# An antibody Fv against a helical face of a hemerythrin domain

An arginine just inside the N-terminus marks one end of this site on a hemerythrin domain-containing protein from Phyllobacteriaceae. Beside it, the helices present an acidic patch, a stretch of small hydrophobic side chains and further arginines. The binder is an antibody Fv.

Target sequence: MRRAHEVKRDLCSALEQIADALPDGVDRMRCLRLANVLAPALRDIHVCEEMKVFPAYVVASGEERDSQTLRRLRAEHVEDQCFADEVTEVLMAIGHGDHIRNAEATGFMLRGLFETMRRHMAFESEHLLPRIEAWHG

Starting Fv: VH: QVQLQHSGGGLEQPGGSLRISCAASGFTYDIYAMSWVRQAPGKGLQWVSTIRLLSDRTHYADSVRGRFTVSRDTSKNMVYLQMNSLRVEDTALYYCVKEFEDDFFWGQGTLVTVSS VL: DIQMTQSPATLSVSPGETVTLSCRASQSVGNLLAWYRHKAGQAPMILVSGASTLASGAPARFSGSGYGTEFTLTITSLQSEDFAVYYCLQYNMEPGTFGQGTKVEVK

Structure prediction before any mutation:
């Protein structure tokens, strides 16, 4: 989980750097590079969490596999993946030099994604990881 | 298949500068870290620096902080280590190490010699 | 930085023996601990990652265990290529840190 969170933190930092640079300071190559990796990387991270971390949490906590906590986290994974697909389209447009129709709205969209991702990671770190570590420790 | 090709290296005097580089190929997504690890003659392995390839976040060992700079060129999939204010103790075999899918891949290494 | 302490510093053994190497972290690294074998003149070879996961291409005679601050690498039935220096690496926090190494040598 901690290594997957490092990649998510990298994605958040890249999104934030782009949002902070809008509209005139944006790095077009960074936008294209991020657009190519954002959605696939997030999907791979979420698959890893659901296949490895969630079962470890079930064992450590004694909660049901289909607990309300894990249902919420899976729903957030789906929502963030959908949001990442929308952000990918925007990043591609910026990277190819398309006009940014509304820089403020674009910035709020980018911030919406990375803030949601940060909250999700914070919940996992505060509520899942300690129980998994206590089971091993 | 991940392949790591070193270039640069050589002999330099104390106080001098040198840049070494590493080219990575054979991966689909460049979302992980690239590190430099060195081994001085008769010594163990020492981590030197890391660059995280999505965010460009960098980290340095205390012994090189302020003297070495890790950077990259995304268009060429190259990572560089700029070594300034070289000291005799920087003499080592320098490896680039690629993190990929929870595995680590090592290059063949390049020798840097610092002597008068 | 997290300090990694390996023991013993040197181990003299015969081929075919089973040995256990130890690695201790100055603070918890979870399971983010790797083991390397390093023979002179070659790049280090990863044996184990995630404390206990055998690396692709690593011989099955290697096994790792541990969590938090204490870790072991077990080598069953030592082969001639196993007489080398072994390093543990924590990669929980950047900078990653290596232990000082354990030299396994022929008795």
């Amino acid at each position: 989980m901690r290594r997957a969170h490092e990649v998510k933190r990298d994605l958040c930092s890249a999104l934030e750097q782009i949002a902070d640079a809008l509209p005139d300071g944006v790095d077009r190559m960074r936008c294209l590079r991020l657009a190519n990796v954002l959605a696939p990387a997030l999907r791979d991270i979420h698959v890893c969490e659901e296949m490895k971390v969630f079962p470890a949490y079930v064992v450590a906590s004694g909660e049901e596999r289909d607990s309300q906590t894990l249902r919420r986290l899976r729903a957030e994974h789906v929502e963030d993946q959908c949001f990442a697909d929308e952000v990918t389209e925007v990043l591609m447009a910026i990277g190819h030099g398309d006009h940014i129709r509304n820089a403020e709205a674009t910035g709020f969209m980018l911030r919406g994604l990375f803030e949601t991702m940060r909250r999700h990671m914070a919940f996992e770190s505060e509520h899942l990881l300690p129980r998994i570590e206590a089971w091993h420790g | 298949q991940v392949q790591l090709q070193h270039s640069g290296g050589g002999l330099e005097q104390p106080g001098g500068s040198l840049r070494i580089s590493c080219a990575a190929s054979g991966f689909t997504y460049d979302i992980y870290a690239m590190s430099w690890v060195r081994q001085a003659p008769g010594k163990g392995l020492q981590w030197v620096s890391t660059i995280r390839l999505l965010s460009d976040r960098t980290h340095y060992a205390d012994s090189v902080r302020g003297r070495f700079t890790v950077s990259r060129d995304t268009s060429k999939n190259m990572v560089y280590l700029q070594m300034n204010s070289l000291r005799v103790e920087d003499t080592a075999l320098y490896y680039c190490v690629k993190e990929f899918e929870d595995d680590f891949f090592w290059g063949q290494g390049t020798l840097v010699t610092v002597s008068s | 930085d997290i300090q990694m302490t390996q023991s013993p510093a040197t181990l003299s053994v015969s081929p075919g023996e089973t040995v256990t190497l130890s690695c201790r972290a100055s603070q918890s690294v979870g399971n983010l601990l790797a083991w390397y074998r390093h023979k002179a003149g070659q790049a280090p070879m990863i044996l184990v990652s995630g404390a206990s996961t055998l690396a692709s291409g690593a011989p099955a005679r290697f096994s790792g265990s541990g969590y938090g601050t204490e870790f072991t690498l077990t080598i069953t039935s030592l082969q001639s290529e196993d007489f080398a220096v072994y390093y543990c690496l924590q990669y929980n926090m950047e900078p990653g840190t290596f232990g000082q190494g354990t030299k396994v040598e022929v008795k």

All structures and binding effects here are predicted by computation, and none is an experimental result. Binder residues are labelled VH or VL and numbered sequentially along each chain, without an antibody numbering scheme. Each mutant is made from the incumbent, the best design so far, and compared with it.

## The loops around target R3 and D10

VH Y32R + VH L54F makes predicted binding much weaker. In the starting design, VH Y32 in CDR-H1 rests against target V7, and VH L54 in CDR-H2 lies on target D10 and L11. The mutant yields no reliable complex, so its contacts cannot be read. Arginine brings charge to a hydrophobic contact and phenylalanine may be too bulky for the leucine's place, but either swap could be responsible.

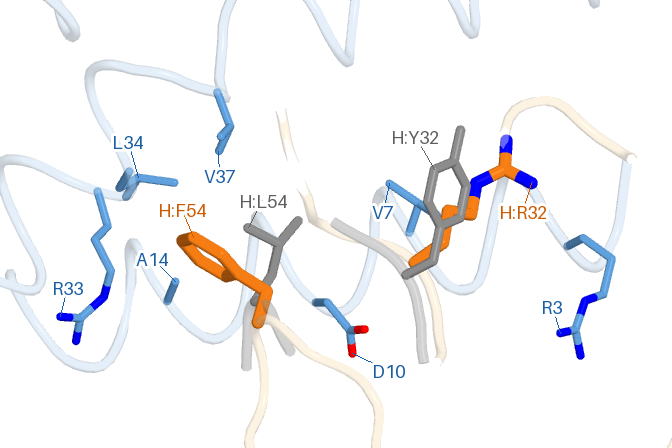
VH Y32R + VH L54F near target V7, D10 and V37, with old side chains in gray, new ones in orange and target residues in blue. In every panel, a dashed line is a polar contact in that particular model; the text follows the consensus of the predictions, so the two can differ.

With VL L32G, predicted affinity is essentially unchanged, and the incumbent stays. This CDR-L1 leucine lies against target R3, whereas glycine makes no lasting contact. The backbone hydrogen bond from VL Y91 to target R3 also goes, but VH D102 forms a salt bridge with that arginine and VH S55 gains a backbone hydrogen bond to target Q17. These gains may offset the lost packing.

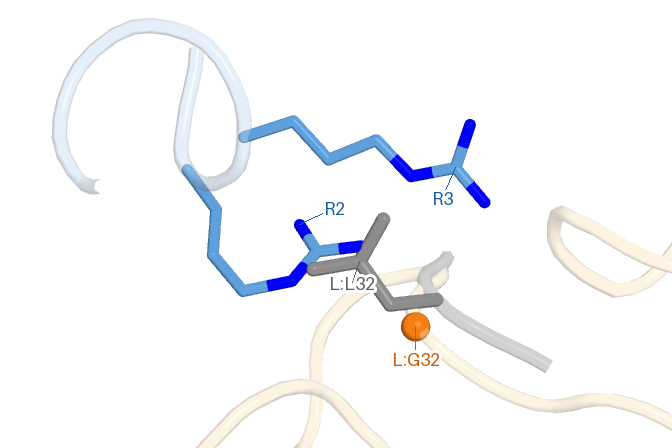
VL L32G beside target R2 and R3.

The modelled interaction gets far weaker with VH R57G + VH E99Q. VH R57 in CDR-H2 forms salt bridges with target E6 and D10, and VH E99 in CDR-H3 forms one with target R3. Both swaps remove a charge, and the Fv no longer settles into a dependable pose. The lost ion pairs are a plausible cause, though the share of each swap is unknown.

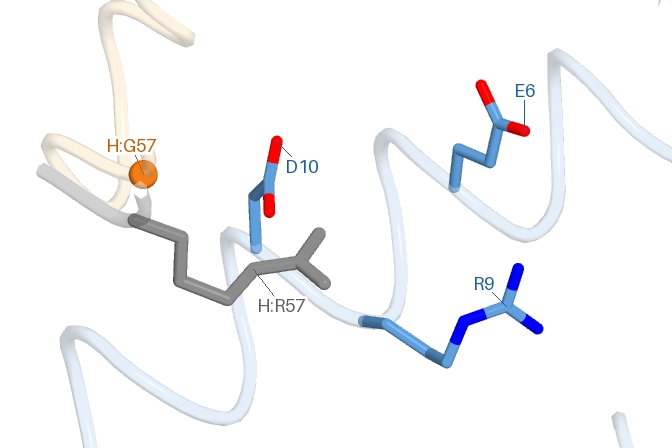
VH R57G with target E6, R9 and D10.

VH L53Y + VH S55R also sharply decreases predicted affinity. In the incumbent, VH L53 makes a backbone hydrogen bond to target R33, while VH S55 sits against target D10 and hydrogen bonds to it. No trustworthy pose emerges for the mutant. Two larger side chains may crowd CDR-H2, and the new arginine could be repelled by target R30 or R33.

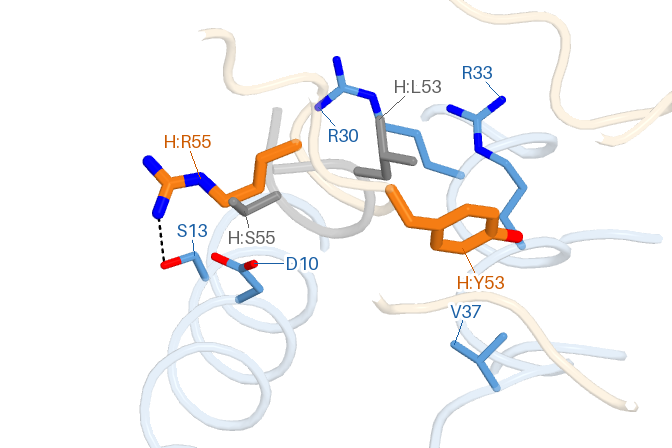
VH L53Y + VH S55R among target D10, S13, R30 and R33.

For VH D56G + VL L32D, predicted binding stays about level, and neither swap is kept. Glycine gives up the salt bridge from VH D56 to target R30. The aspartate at VL 32 loses the leucine's packing on target R3 and only grazes target R2, pairing with neither arginine. VH E101 also comes near the like-charged target D44. The contacts do not explain why these changes cost so little.

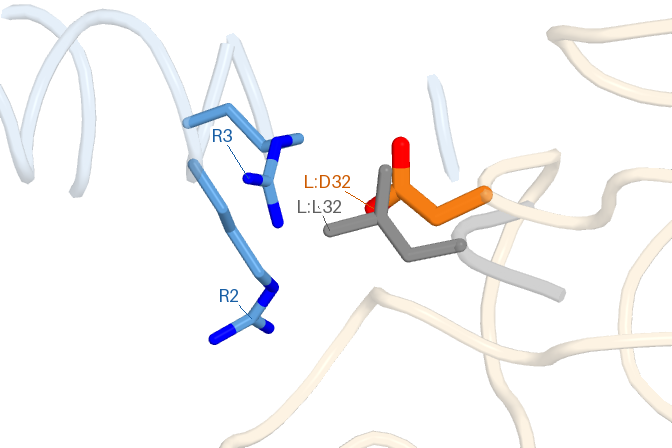
VL L32D next to target R2 and R3.

## The heavy chain from target V37 to the acidic patch

VH I31Y + VH E99R strengthens the modelled interaction, and this mutant becomes the incumbent. The CDR-H1 isoleucine touches target V37, while the larger tyrosine covers both V37 and A41. At VH 99, reversing the charge trades a salt bridge with target R3 for one with target E6.

The neighbours rearrange as well. VH R52 moves away from the like-charged target R3 and pairs with target E6, which VH R57 releases. VH D102 packs against target R3, and VH S55 exchanges its hydrogen bond to target D10 for a backbone one to target Q17. Wider hydrophobic coverage and better-matched charges may both contribute, since neither swap is tested alone.

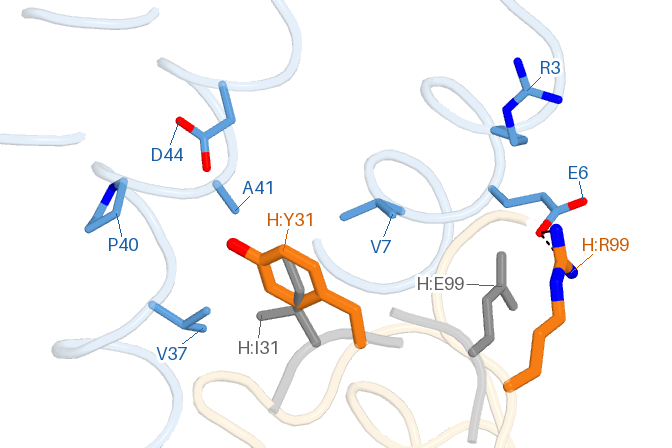
VH I31Y + VH E99R with target V37, A41, R3 and E6.

Predicted binding is much weaker after VH D102Q. In the incumbent, this CDR-H3 aspartate lies against target R3 and forms a salt bridge with it. Glutamine can still hydrogen bond but carries no charge, and the mutant has no convincing bound pose. As this is a single swap, the loss belongs to VH 102. Its negative charge probably matters especially now that VH 99 no longer pairs with target R3.

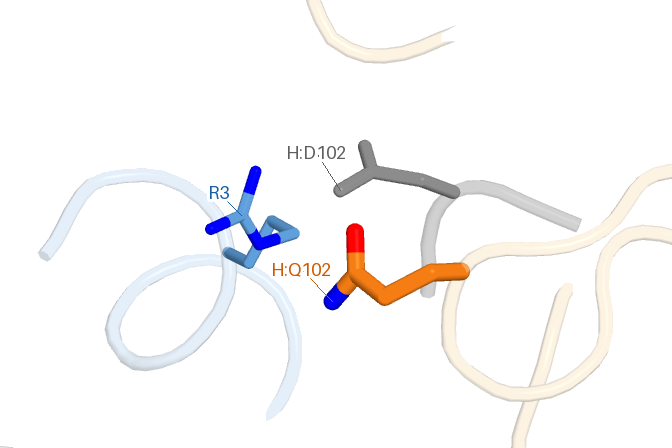
VH D102Q beside target R3, with the mutant laid onto the incumbent's pose.

VH Y31R + VH R57G brings a large decrease in predicted affinity. VH Y31 covers target V37 and A41, and VH R57 at this stage hydrogen bonds to target S13. The mutant's placement is too uncertain to show new contacts. Arginine is probably a poor substitute for a ring on that hydrophobic surface, and glycine has no side chain to reach the serine. Either change could account for the drop.

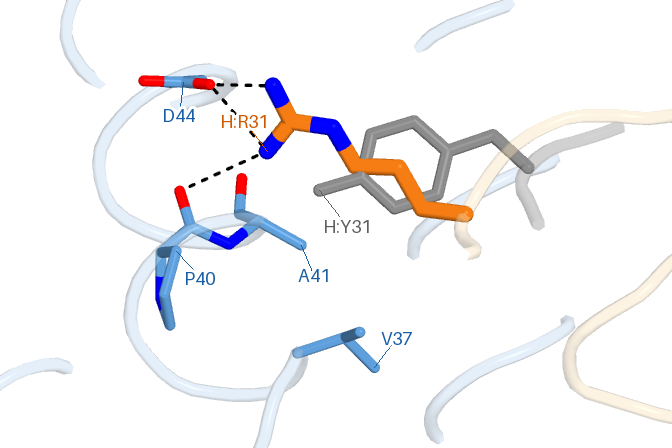
VH Y31R near target V37, P40, A41 and D44.

On its own, VH R57Q makes the modelled interaction weaker. The hydrogen bond to target S13 disappears, and glutamine only brushes target S13 and Q17. VH S55 also stops packing against target D10. New packing elsewhere, of VH Y29 on target P40, VH Y31 on target V7 and VH R52 on target E6, does not compensate. VH 57 seems to benefit from long reach, positive charge or both.

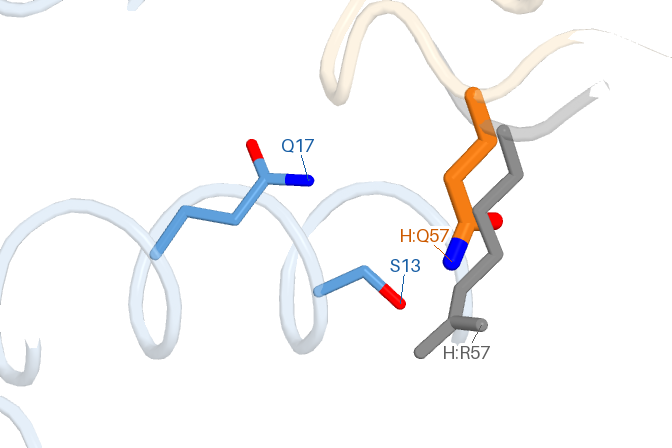
VH R57Q facing target S13 and Q17.

With VH Y32R + VH L54V, predicted binding is far weaker. The incumbent's VH Y32 lies on target E6 and V7, and VH L54 fits against target D10, L11 and V37. Again no reliable complex forms. The shorter valine may leave a gap, but this mutant shares VH Y32R with the first one, so the arginine could explain both results whatever sits at VH 54.

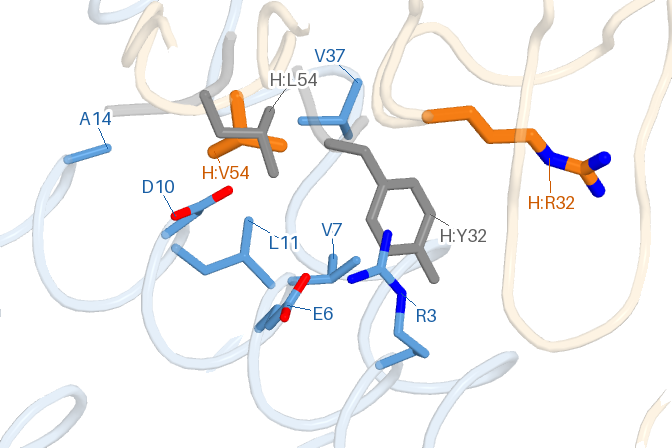
VH Y32R + VH L54V with target E6, V7, D10, L11 and V37.

## The light-chain edge and CDR-H2

Predicted affinity increases with VL N31D, which is carried into the incumbent. The CDR-L1 asparagine makes only glancing contact with target R3. Aspartate is nearly the same shape but negatively charged, and it forms a salt bridge with that arginine, which most likely explains the gain. Placement appears to matter, because the earlier aspartate at neighbouring VL 32 makes no such pair.

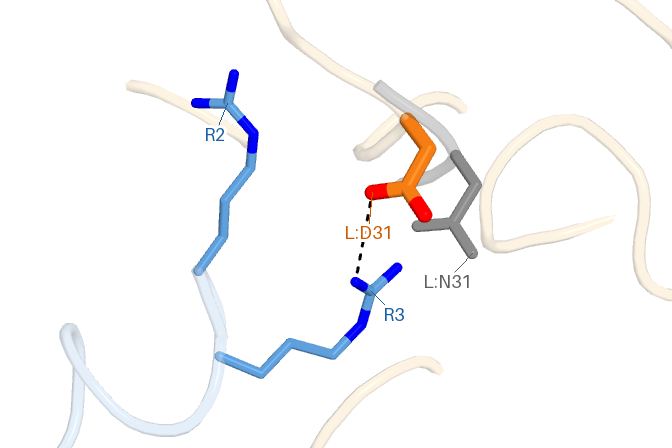
VL N31D alongside target R2 and R3.

VH R57K + VH E101R makes predicted binding stronger again, and both swaps are retained. Lysine preserves the positive charge at VH 57 and the hydrogen bond to target S13. At VH 101 in CDR-H3, neither glutamate nor arginine holds a stable contact with the target. The contacts therefore leave the gain unexplained, and it cannot be assigned to either swap.

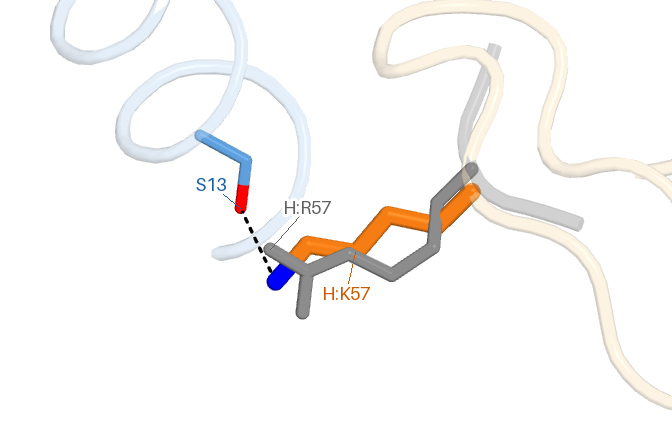
VH R57K with target S13.

The modelled interaction gets much weaker with VH D56G + VL S52G. The salt bridge from VH D56 to target R30 shrinks to a faint touch, and VL E94 ends up near the like-charged target E6. VL 52, in CDR-L2, has no persistent target contact as either serine or glycine. Since VH D56G is tolerated in an earlier mutant, the lost bridge is not a full explanation. The changed background or added loop flexibility may be involved.

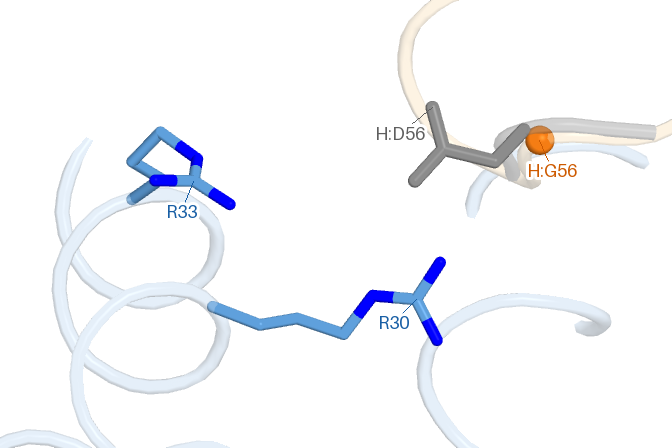
VH D56G near target R30 and R33.

VH R52E + VL L32I causes a steep decrease in predicted affinity. VH R52 forms salt bridges with target E6 and D10 and packs on the latter, whereas glutamate puts a negative charge beside that same aspartate. Isoleucine at VL 32 loses the leucine's packing on target R2 and R3.

Target R3 also loses its salt bridge with VL D31 and its packing with VH D102, and VH Y32 leaves target E6. New hydrogen bonds, from VH Y31 to target D44 and from the VH L54 and VH S55 backbone to target D10, do not offset this. Charge repulsion is a likely contributor, although the swaps are not separated.

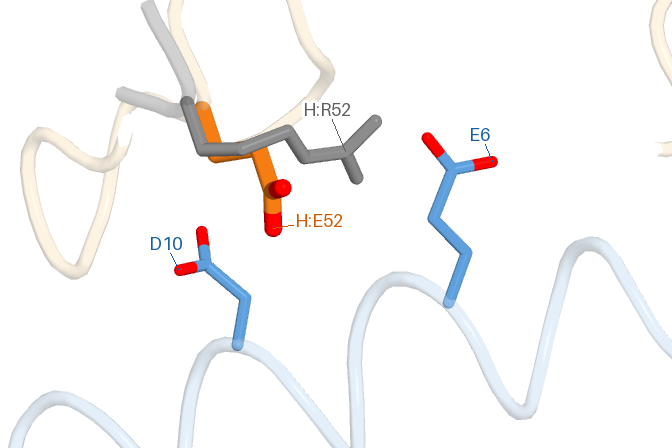
VH R52E opposite target E6 and D10.

Predicted binding is likewise far weaker for VH R52S + VL L32G. Serine hydrogen bonds to target D10 but cannot replace the arginine's salt bridges, and glycine keeps only marginal contact with target R3. VH Y32 and VH D102 lose the same packing as in the previous mutant, while VH Y29, VH Y31 and VH L54 gain contacts elsewhere. VL L32G alone makes little difference in the starting design, which points to the loss of VH R52 as the likelier cause, though the background has changed.

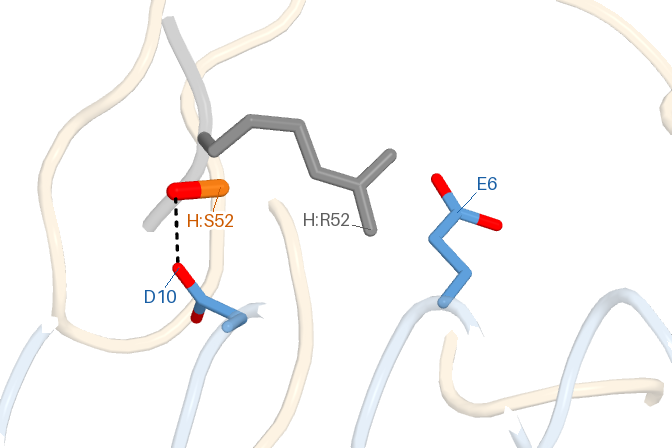
VH R52S opposite target E6 and D10.

VL E94D leaves the modelled interaction about the same, so the incumbent stands. Neither side chain at this CDR-L3 position maintains contact with the target. Shortening it while keeping its charge would be expected to change little.

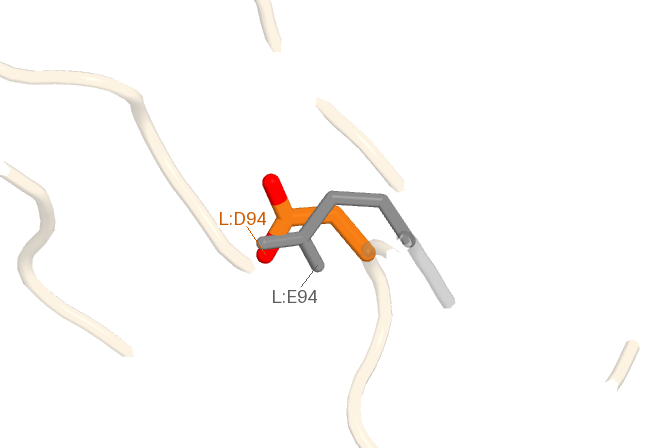
VL E94D, with no target residue close enough to be drawn.

## The whole interface

The best design carries VH I31Y + VH R57K + VH E99R + VH E101R + VL N31D. Its predicted binding is much stronger than that of the starting Fv, and its interface is modelled with confidence.

Final Fv: VH: QVQLQHSGGGLEQPGGSLRISCAASGFTYDYYAMSWVRQAPGKGLQWVSTIRLLSDKTHYADSVRGRFTVSRDTSKNMVYLQMNSLRVEDTALYYCVKRFRDDFFWGQGTLVTVSS VL: DIQMTQSPATLSVSPGETVTLSCRASQSVGDLLAWYRHKAGQAPMILVSGASTLASGAPARFSGSGYGTEFTLTITSLQSEDFAVYYCLQYNMEPGTFGQGTKVEVK

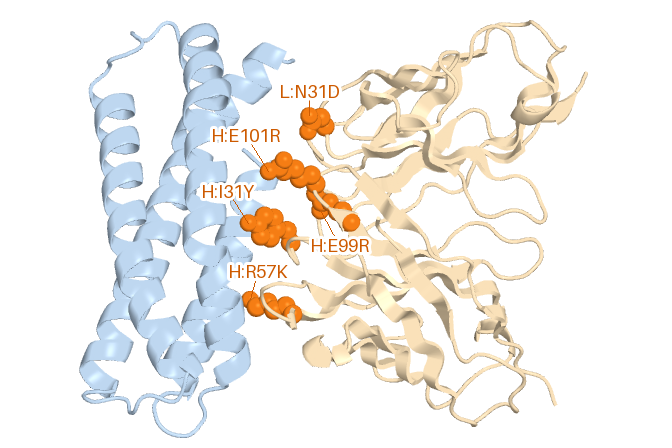
The whole final complex, with the target in pale blue, the binder in pale orange and side chains that differ from the start as orange spheres.

The predictions favor matching each charged patch with the opposite charge. Target R3 wants carboxylates at VH 102 and VL 31, both supported by single swaps. Target E6 and D10 suit arginine at VH 52, with arginine at VH 99 also reaching E6. At VH 57, a long basic side chain that reaches target S13 fares better than glutamine.

On the hydrophobic stretch, the favored design has tyrosine at VH 31 over target V37 and A41, tyrosine at VH 32 on target V7, and leucine at VH 54 against target L11 and V37. The evidence for these comes only from paired swaps. At the edges, VH T74 meets target R33, VL N92 meets target R2, and VL Y67 lies on target E133 and H136, all untested. VL L32 and the bridge from VH D56 to target R30 can be lost in early designs, but may matter in later ones.

The predictions argue against neutralizing VH D102 or VH 57, or giving up the positive charge at VH 52. With less certainty, they also disfavor arginine at VH 31 or VH 32 and added bulk at VH 53 and VH 55.